Target, an HMA domain-containing protein from Neisseriaceae: MSQSKMTITGLSNKADADKVAENTASVVGVKFVNVNYEQGFAIITHGDDFDAEAFKAAVNNLGFTAA

Starting antibody Fv: VH: QVQLPESGPRLVKPSETLSLTCSVSGESVNSRRVYWTWIRQHPGKGLEWIGNIFDAENTDYSPSLKTRLTISIDTSKNQFYLRLNSATAADTAVYYCARHGFVYDSSSGQNILIAVWGQGTTVTVSS VL: DIVMTQSPLSLPVTPGEPASISCRSSQSLEKGGLTPSLDWYLQKPGQSPQLLIYLVDLRASGVPDRFSGSGSGTYFTLKISRVEAEDVGVYYCMQSSSDANTFGQGTKVEIK

Predicted complex (target, then binder):
């Protein structure tokens, strides 16, 4: 079990953070997603099977930018 | 305030099972936002990770201990456990339990969960 | 498993001087370019370890700003801008970027 941090730009409010958390929760390996919209990142609790590229794609598909 | 006292027998005989309890107060062990960890430190040595538990279905074990190791959780008692079978003198150490991981709380603008370690308990494995 | 190698293992310092400790991993801790869970702990004599830095560069609550972390890939650094007497102890890096977490060997920081 691990945590990773991903920078996300384009988040403006809590609704954006909730959108990211909801639409990334089913990505393989994700256990919990905590989004800080004020500082522009997500903290992701995950296992070794975590599909980071699928996570980024889900964020990008919402119109935000995953770095 | 989160507190993590470790408890269990201080003396274990070789070949017996080393069993420790971490009693958690101030937070639910079933929060599913952080994970719970056992670490040990042999006399005069550095820190050694033993394993993690996130929930009843998600555990990770040190490869060197995996065949003897069980970590489990009891949500009704708010505790998690270390069980190390077939103890040897090489298992003599200070054992720590810990909460690991961080959650940012946007409503307060602060991290509400940070890594917290217990005080540690010494277990001696000898005849 | 990921091996974490600290350097130096022993670091005598004079109060007021800077200090730097490195931690190198046997493989990249970054998956998909994400910031890894690379943490720094201080174990003062007779105490449990305490968190200083998490996720490479984030300072834990109550930790003085003289402590800073940096790094990426396989190389990470803890810096103390001005060492104080209370900073003595053993410093550990820890990766929890994989399911099998690992500690570095420790760096003993001592005065003189």
């Amino acid at each position: 079990m691990s945590q990773s941090k991903m920078t996300i730009t384009g988040l403006s409010n809590k609704a954006d953070a909730d959108k990211v958390a909801e639409n990334t929760a089913s990505v393989v390996g994700v256990k919990f997603v905590n989004v800080n919209y004020e500082q522009g990142f997500a903290i992701i609790t995950h296992g070794d099977d975590f599909d980071a590229e699928a996570f980024k794609a889900a964020v990008n598909n919402l119109g935000f930018t995953a770095a | 305030q989160v507190q993590l006292p470790e408890s269990g027998p201080r003396l274990v005989k070789p070949s017996e099972t080393l069993s420790l309890t971490c009693s958690v107060s101030g937070e639910s062990v079933n929060s599913r936002r952080v994970y719970w960890t056992w670490i040990r430190q042999h006399p005069g040595k550095g820190l050694e990770w033993i394993g993690n538990i996130f929930d009843a279905e998600n555990t990770d074990y040190s490869p060197s201990l995996k065949t003897r190791l069980t970590i489990s959780i009891d949500t009704s008692k708010n505790q998690f456990y270390l069980r190390l079978n077939s103890a040897t003198a090489a298992d003599t150490a200070v054992y720590y339990c810990a909460r690991h991981g961080f959650v940012y709380d946007s409503s307060s603008g602060q991290n509400i969960l940070i890594a917290v370690w217990g005080q540690g308990t010494t277990v001696t494995v000898s005849s | 498993d990921i091996v974490m190698t600290q350097s130096p293992l022993s670091l005598p310092v004079t109060p007021g001087e800077p200090a730097s400790i490195s931690c190198r991993s046997s493989q990249s801790l970054e998956k998909g370019g994400l910031t890894p869970s690379l943490d720094w702990y201080l174990q003062k004599p007779g105490q449990s370890p305490q968190l200083l830095i998490y996720l490479v560069d984030l300072r834990a609550s109550g930790v003085p700003d003289r402590f800073s972390g940096s790094g990426s890939g396989t190389y990470f650094t803890l810096k103390i801008s001005r060492v104080e007497a209370e900073d003595v102890g053993v410093y550990y890096c820890m990766q929890s970027s994989s399911d099998a977490n690992t500690f570095g060997q420790g760096t003993k920081v001592e005065i003189k």

The antibody initially covers the target's N-terminal stretch, M1 to M6, and neighbouring strand residues including K31, F32, N34 and I43, with E38, D48, F50 and K56 around them. Antibody residues are labelled heavy or light and numbered sequentially along each chain; unlabelled residues belong to the target. Every structure and outcome here is computed, and none is measured. Each variant is built on and compared with the incumbent, the best design so far.

Heavy R33 in CDR-H1 rests against F32, while heavy F54 in CDR-H2 touches M1, K31 and T45. Claim: heavy R33Y + heavy F54L is a better predicted binder than the starting design. Agree or disagree?

Disagree; it's about equal. The tyrosine adds N34, and the leucine keeps K31 but exchanges M1 and T45 for F32. Gains and losses may cancel.

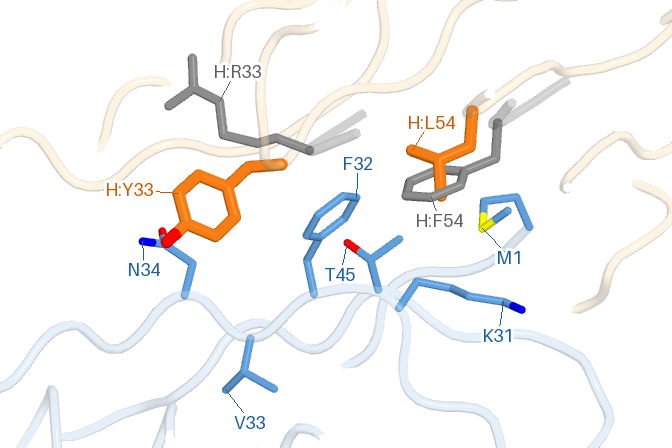
Heavy R33Y + heavy F54L near M1, K31, F32 and N34, with old side chains gray, new ones orange and target residues blue. In every panel, a dashed line is a polar contact in that particular model; some don't hold up in repeat predictions, and the text doesn't count them.

Light L34 in CDR-L1 nestles against S4, M6 and F50. Does light L34V improve the fit?

No, predicted binding worsens. Valine retains S4 and M6 but loses F50, suggesting that this hydrophobic patch needs leucine's reach.

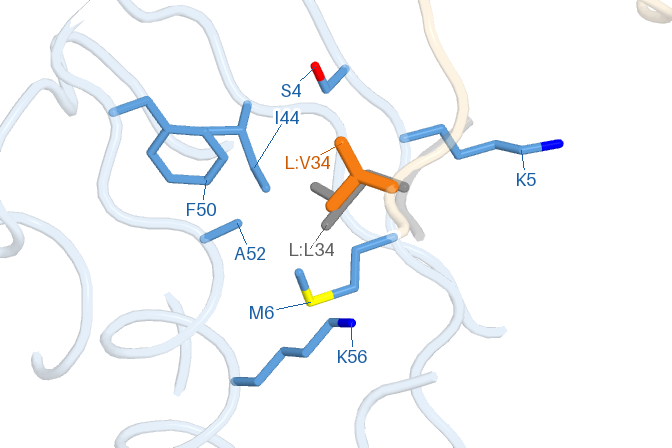
Light L34V beside S4, M6 and F50.

In CDR-H1, heavy R33 touches F32 and heavy Y35 touches M1. Tell me whether heavy R33W + heavy Y35F affects modelled binding.

It doesn't appear to. Tryptophan stays on F32 and phenylalanine adds Q3 and T45, but heavy N58 loses its hydrogen bond to K31, perhaps offsetting the extra packing.

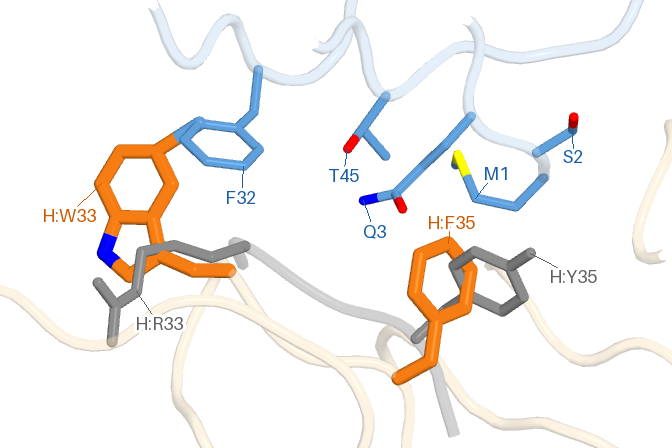
Heavy R33W + heavy Y35F near M1, Q3, F32 and T45.

Claim: heavy Y35F alone, which removes the hydroxyl from the ring lying against M1, beats the incumbent. Agree or disagree?

Disagree; predicted binding is about equal. The ring now meets S2 and Q3 too, while the heavy N58 bond to K31 again disappears. The hydroxyl seems dispensable in this design.

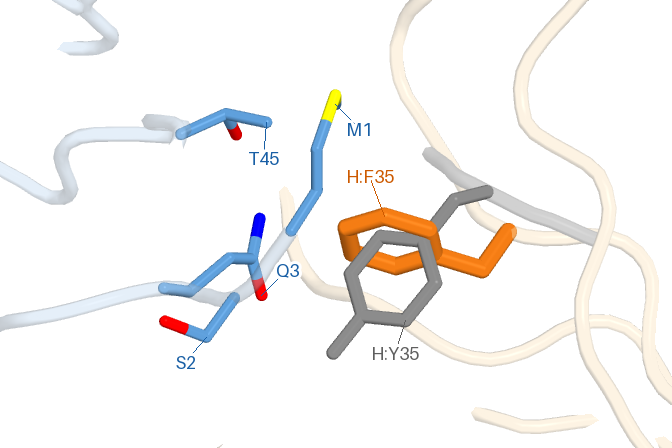
Heavy Y35F beside M1, S2 and Q3.

Heavy G101 in CDR-H3 only grazes Q3. Light S37 in CDR-L1 lies against Q3 and pairs with it backbone to backbone. Does heavy G101V + light S37N improve complementarity?

No, predicted binding worsens sharply. Valine finds no lasting partner, and the asparagine side chain bonds to the Q3 backbone in place of the original pairing. Heavy F102 and heavy Y104 also lose backbone bonds to Q3 and N34. Crowding is plausible, though either replacement could be responsible.

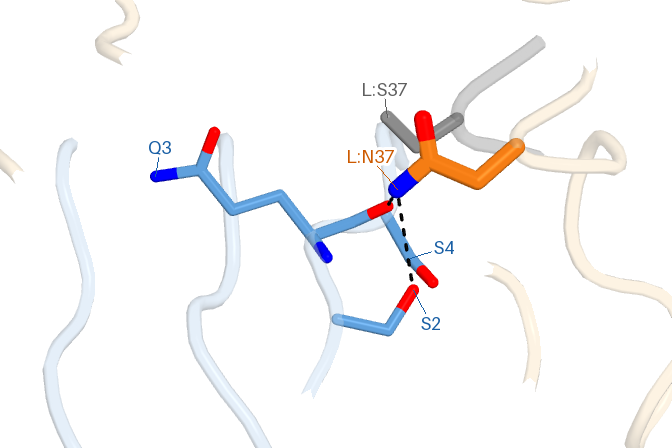
Light S37N beside S2, Q3 and S4.

Light S37 pairs with Q3, and the backbone of light S96 in CDR-L3 bonds to S2. Tell me whether light S37A + light S96A affects binding.

It seems to: predicted binding improves, and this variant becomes the incumbent. Both alanines pair with the Q3 backbone, and light N101 gains a bond to the backbone of M1. Small side chains probably let the main chains approach closely, although neither replacement can be credited alone.

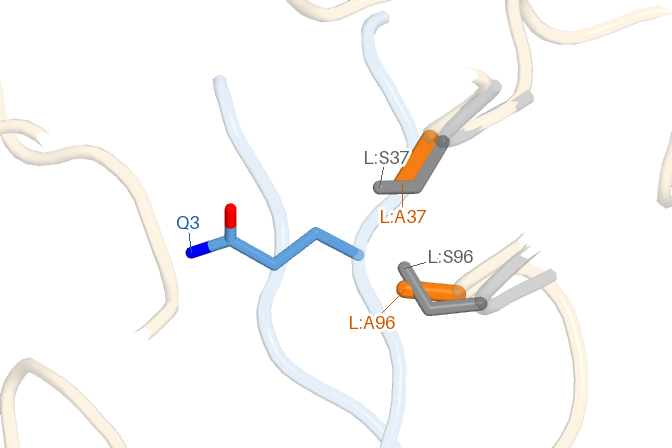
Light S37A + light S96A around Q3.

Light L34 now contacts S4, K5, M6 and F50. Claim: light L34E makes a better binder. Agree or disagree?

Disagree; it is predicted to bind worse. Glutamate keeps only S4, and the salt bridge from light D57 to K5 breaks. A carboxylate likely suits M6 and F50 poorly; like valine, it fails to cover the patch.

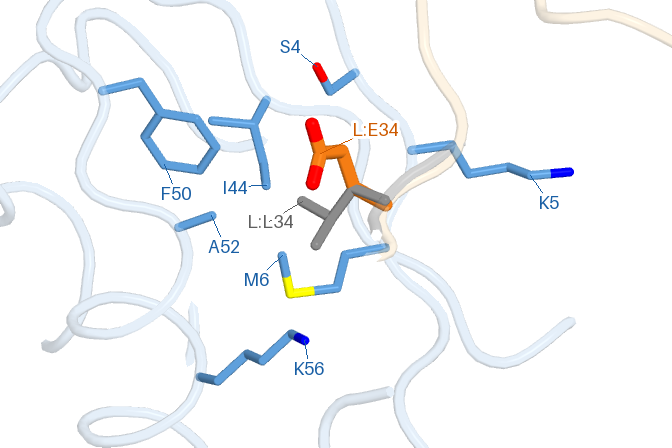
Light L34E near S4, K5, M6 and F50.

Heavy G109 in CDR-H3 brushes E38, and light S97 in CDR-L3 bonds to S2 through its backbone. Does heavy G109H + light S97W improve the interface?

No, computed binding worsens. Histidine gains a hydrogen bond to E38 and tryptophan keeps the S2 bond, but light A96 loses its Q3 pairing and light K31 its salt bridge to D48. Added bulk may unsettle the light-chain loops, though the two effects are not separated.

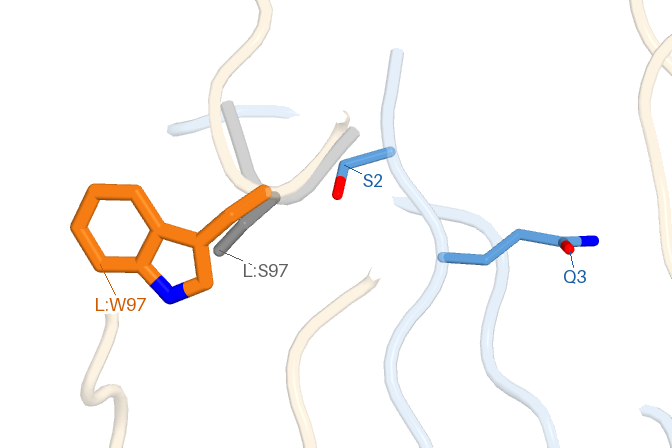
Light S97W beside S2 and Q3.

Heavy N58 in CDR-H2 touches and hydrogen-bonds to K31, while light L55 in CDR-L2 sits against K5 and I43. Tell me whether heavy N58G + light L55W affects binding.

It seems to: predicted binding weakens greatly. Glycine gives up K31. Tryptophan spreads onto Q3 and S4, while light A37 loses Q3 and light D57 loses its K5 salt bridge. The large ring may displace more valuable contacts, and the missing asparagine may contribute.

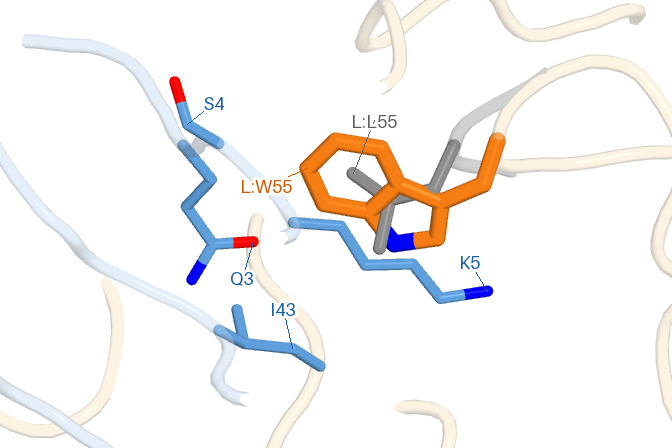
Light L55W among Q3, S4, K5 and I43.

Heavy R33 leans on F32, and light P36 in CDR-L1 hardly reaches Q3. Claim: heavy R33I + light P36A outperforms the incumbent. Agree or disagree?

Disagree; modelled binding is worse. Isoleucine leaves F32 and makes a backbone bond to Q3, while alanine has no steady contact. Light G32 loses K56 and light L34 loses M6, so proline may have been shaping that loop, though its role is not isolated.

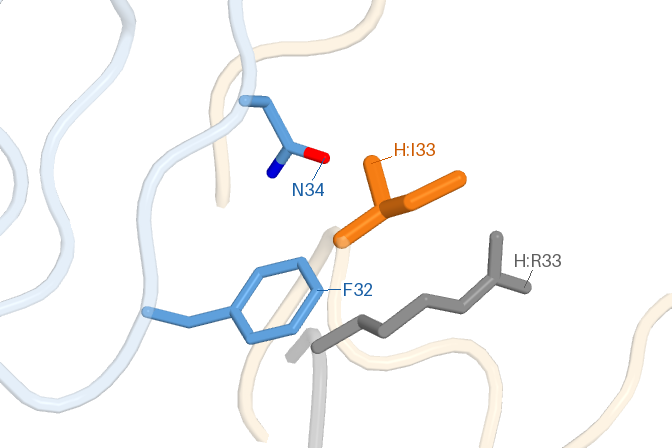
Heavy R33I near F32 and N34.

Light A37 fits against Q3 and pairs with its backbone. Does light A37N improve complementarity?

No, predicted binding worsens. A side-chain bond replaces the backbone pairing, and the antibody shifts, breaking heavy-chain contacts with M1 and K31. This single replacement suggests that there is little room at light position 37.

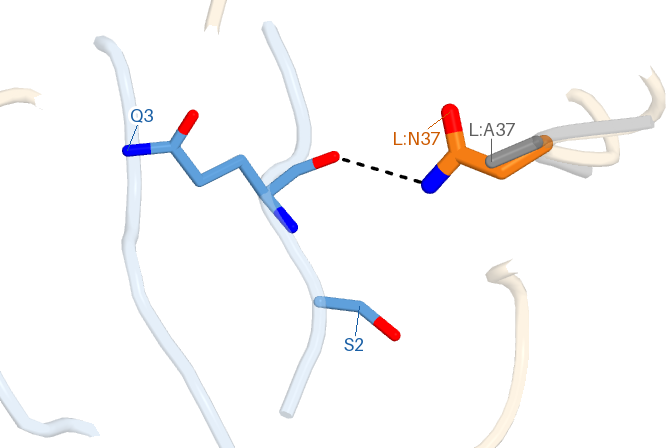
Light A37N near S2 and Q3, with the old binder laid onto the new pose.

Heavy G101 makes only glancing contact with Q3. Tell me whether heavy G101F affects binding.

It doesn't appear to, in the predictions. The ring finds no steady target contact, and heavy Y104 loses its backbone bond to N34. Bulk here seems tolerated but unproductive.

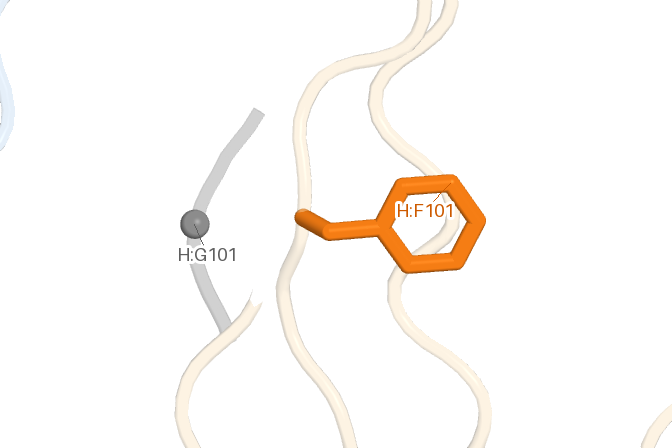
Heavy G101F, with the old binder laid onto the new pose and no target residue close enough to draw.

Heavy G101 still skims Q3, and light A37 still pairs with it. Claim: heavy G101T + light A37L is the better binder. Agree or disagree?

Disagree; predicted binding is far worse. Threonine has no lasting contact, leucine scarcely meets Q3, and heavy Y104 loses its bonds to N34 and E38. Given the asparagine result, enlarging light position 37 is the likelier cause, although threonine is untested alone.

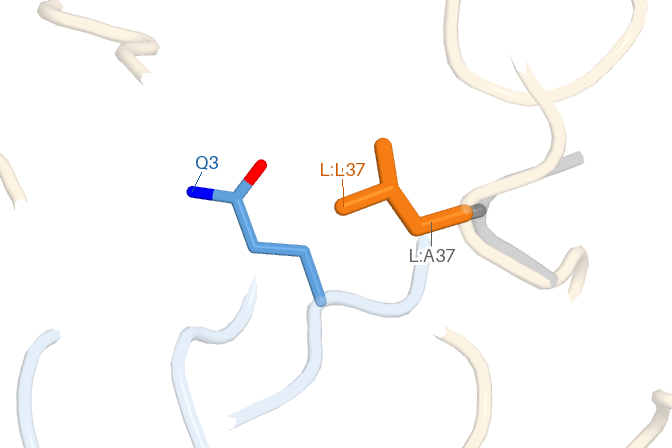
Light A37L beside Q3.

Heavy Y104 in CDR-H3 touches N36 and bonds to N34 and E38. Light D99 in CDR-L3 lies against G47 and D48 and bonds to the backbones of M1 and D48, despite sharing the charge of D48. Does heavy Y104R + light D99F improve the interface?

Yes, predicted binding improves, and both replacements enter the incumbent. Arginine sits near the like-charged K14, and phenylalanine touches only D48, so their own contacts do not explain the gain. A shift in pose may: heavy F102 reaches F32, heavy N111 bonds to N34 and heavy N52 to the M1 backbone, although light A37 loses its Q3 pairing.

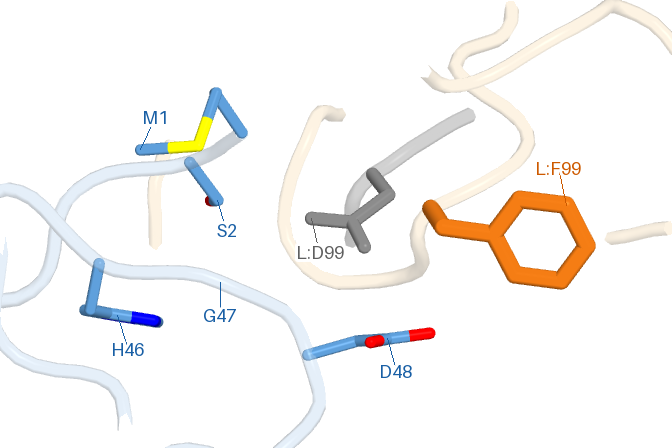
Light D99F near M1, G47 and D48.

Heavy Y35 touches M1, and heavy F54 touches M1 and K31. Tell me whether heavy Y35F + heavy F54L affects binding.

It seems to: predicted binding weakens. Phenylalanine adds T45, but leucine keeps only M1. Both replacements appeared in neutral variants earlier, so the combination or the shifted pose may matter; the contacts give no clear cause.

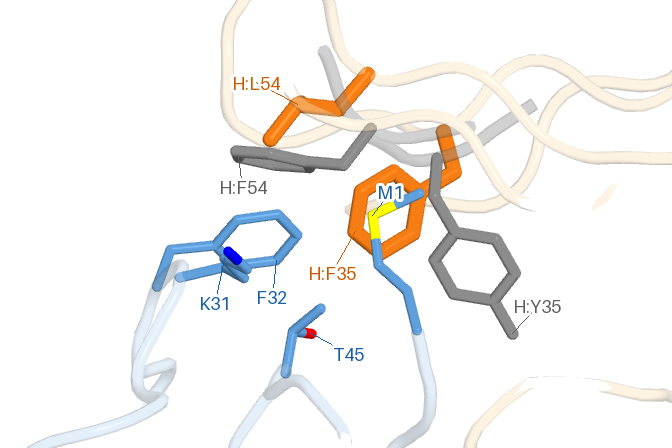
Heavy Y35F + heavy F54L near M1, K31 and T45.

Light F99 rests against D48 alone. Claim: light F99D, restoring the original residue, beats the incumbent. Agree or disagree?

Agree, it is predicted to bind better and is kept. Aspartate bonds to the M1 and D48 backbones and to S2, and heavy N58 regains its K31 bond. This polar network apparently outweighs the nearby like charge. The earlier gain therefore points to heavy Y104R, now the only difference from the double-alanine design.

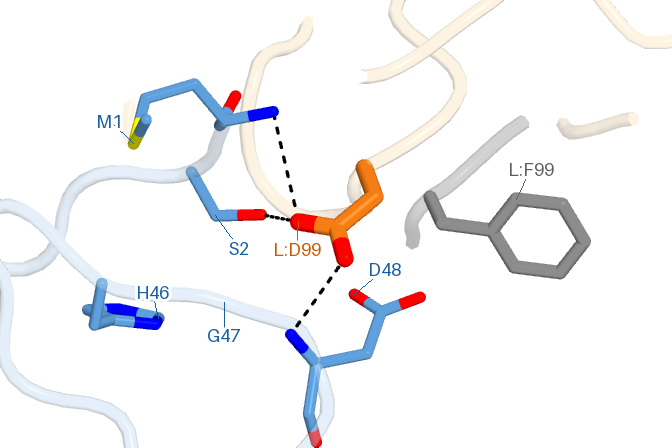
Light F99D beside M1, S2, G47 and D48.

The best design overall carries heavy Y104R + light S37A + light S96A and is predicted to bind far better than the start, with a confidently modelled interface.

Final sequence: VH: QVQLPESGPRLVKPSETLSLTCSVSGESVNSRRVYWTWIRQHPGKGLEWIGNIFDAENTDYSPSLKTRLTISIDTSKNQFYLRLNSATAADTAVYYCARHGFVRDSSSGQNILIAVWGQGTTVTVSS VL: DIVMTQSPLSLPVTPGEPASISCRSSQSLEKGGLTPALDWYLQKPGQSPQLLIYLVDLRASGVPDRFSGSGSGTYFTLKISRVEAEDVGVYYCMQASSDANTFGQGTKVEIK

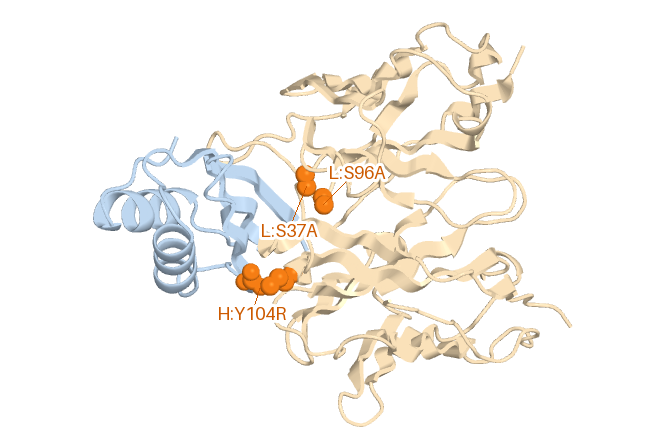
The final complex, with the target pale blue, the binder pale orange and side chains that differ from the start as orange spheres.

The predictions favor a close backbone grip on the target's N-terminal strand: small alanines at light positions 37 and 96 pair with Q3, and light T35 pairs with K5. Around it, they favor leucine at light 34 for M6 and F50, aspartate at light 99 for the polar groups of M1, S2 and D48, and an intact salt bridge from light D57 to K5. Aromatic heavy Y35, F54 and F102 cover the M1 and F32 region, while heavy N58 bonds to K31. Arginine is preferred to tyrosine at heavy 104, possibly through its effect on the pose.

The clearest things to avoid are a larger side chain at light 37 and a shorter or acidic one at light 34. Tryptophan at light 55 or 97 and loss of light P36 are also suspect, though each is tested only alongside another replacement.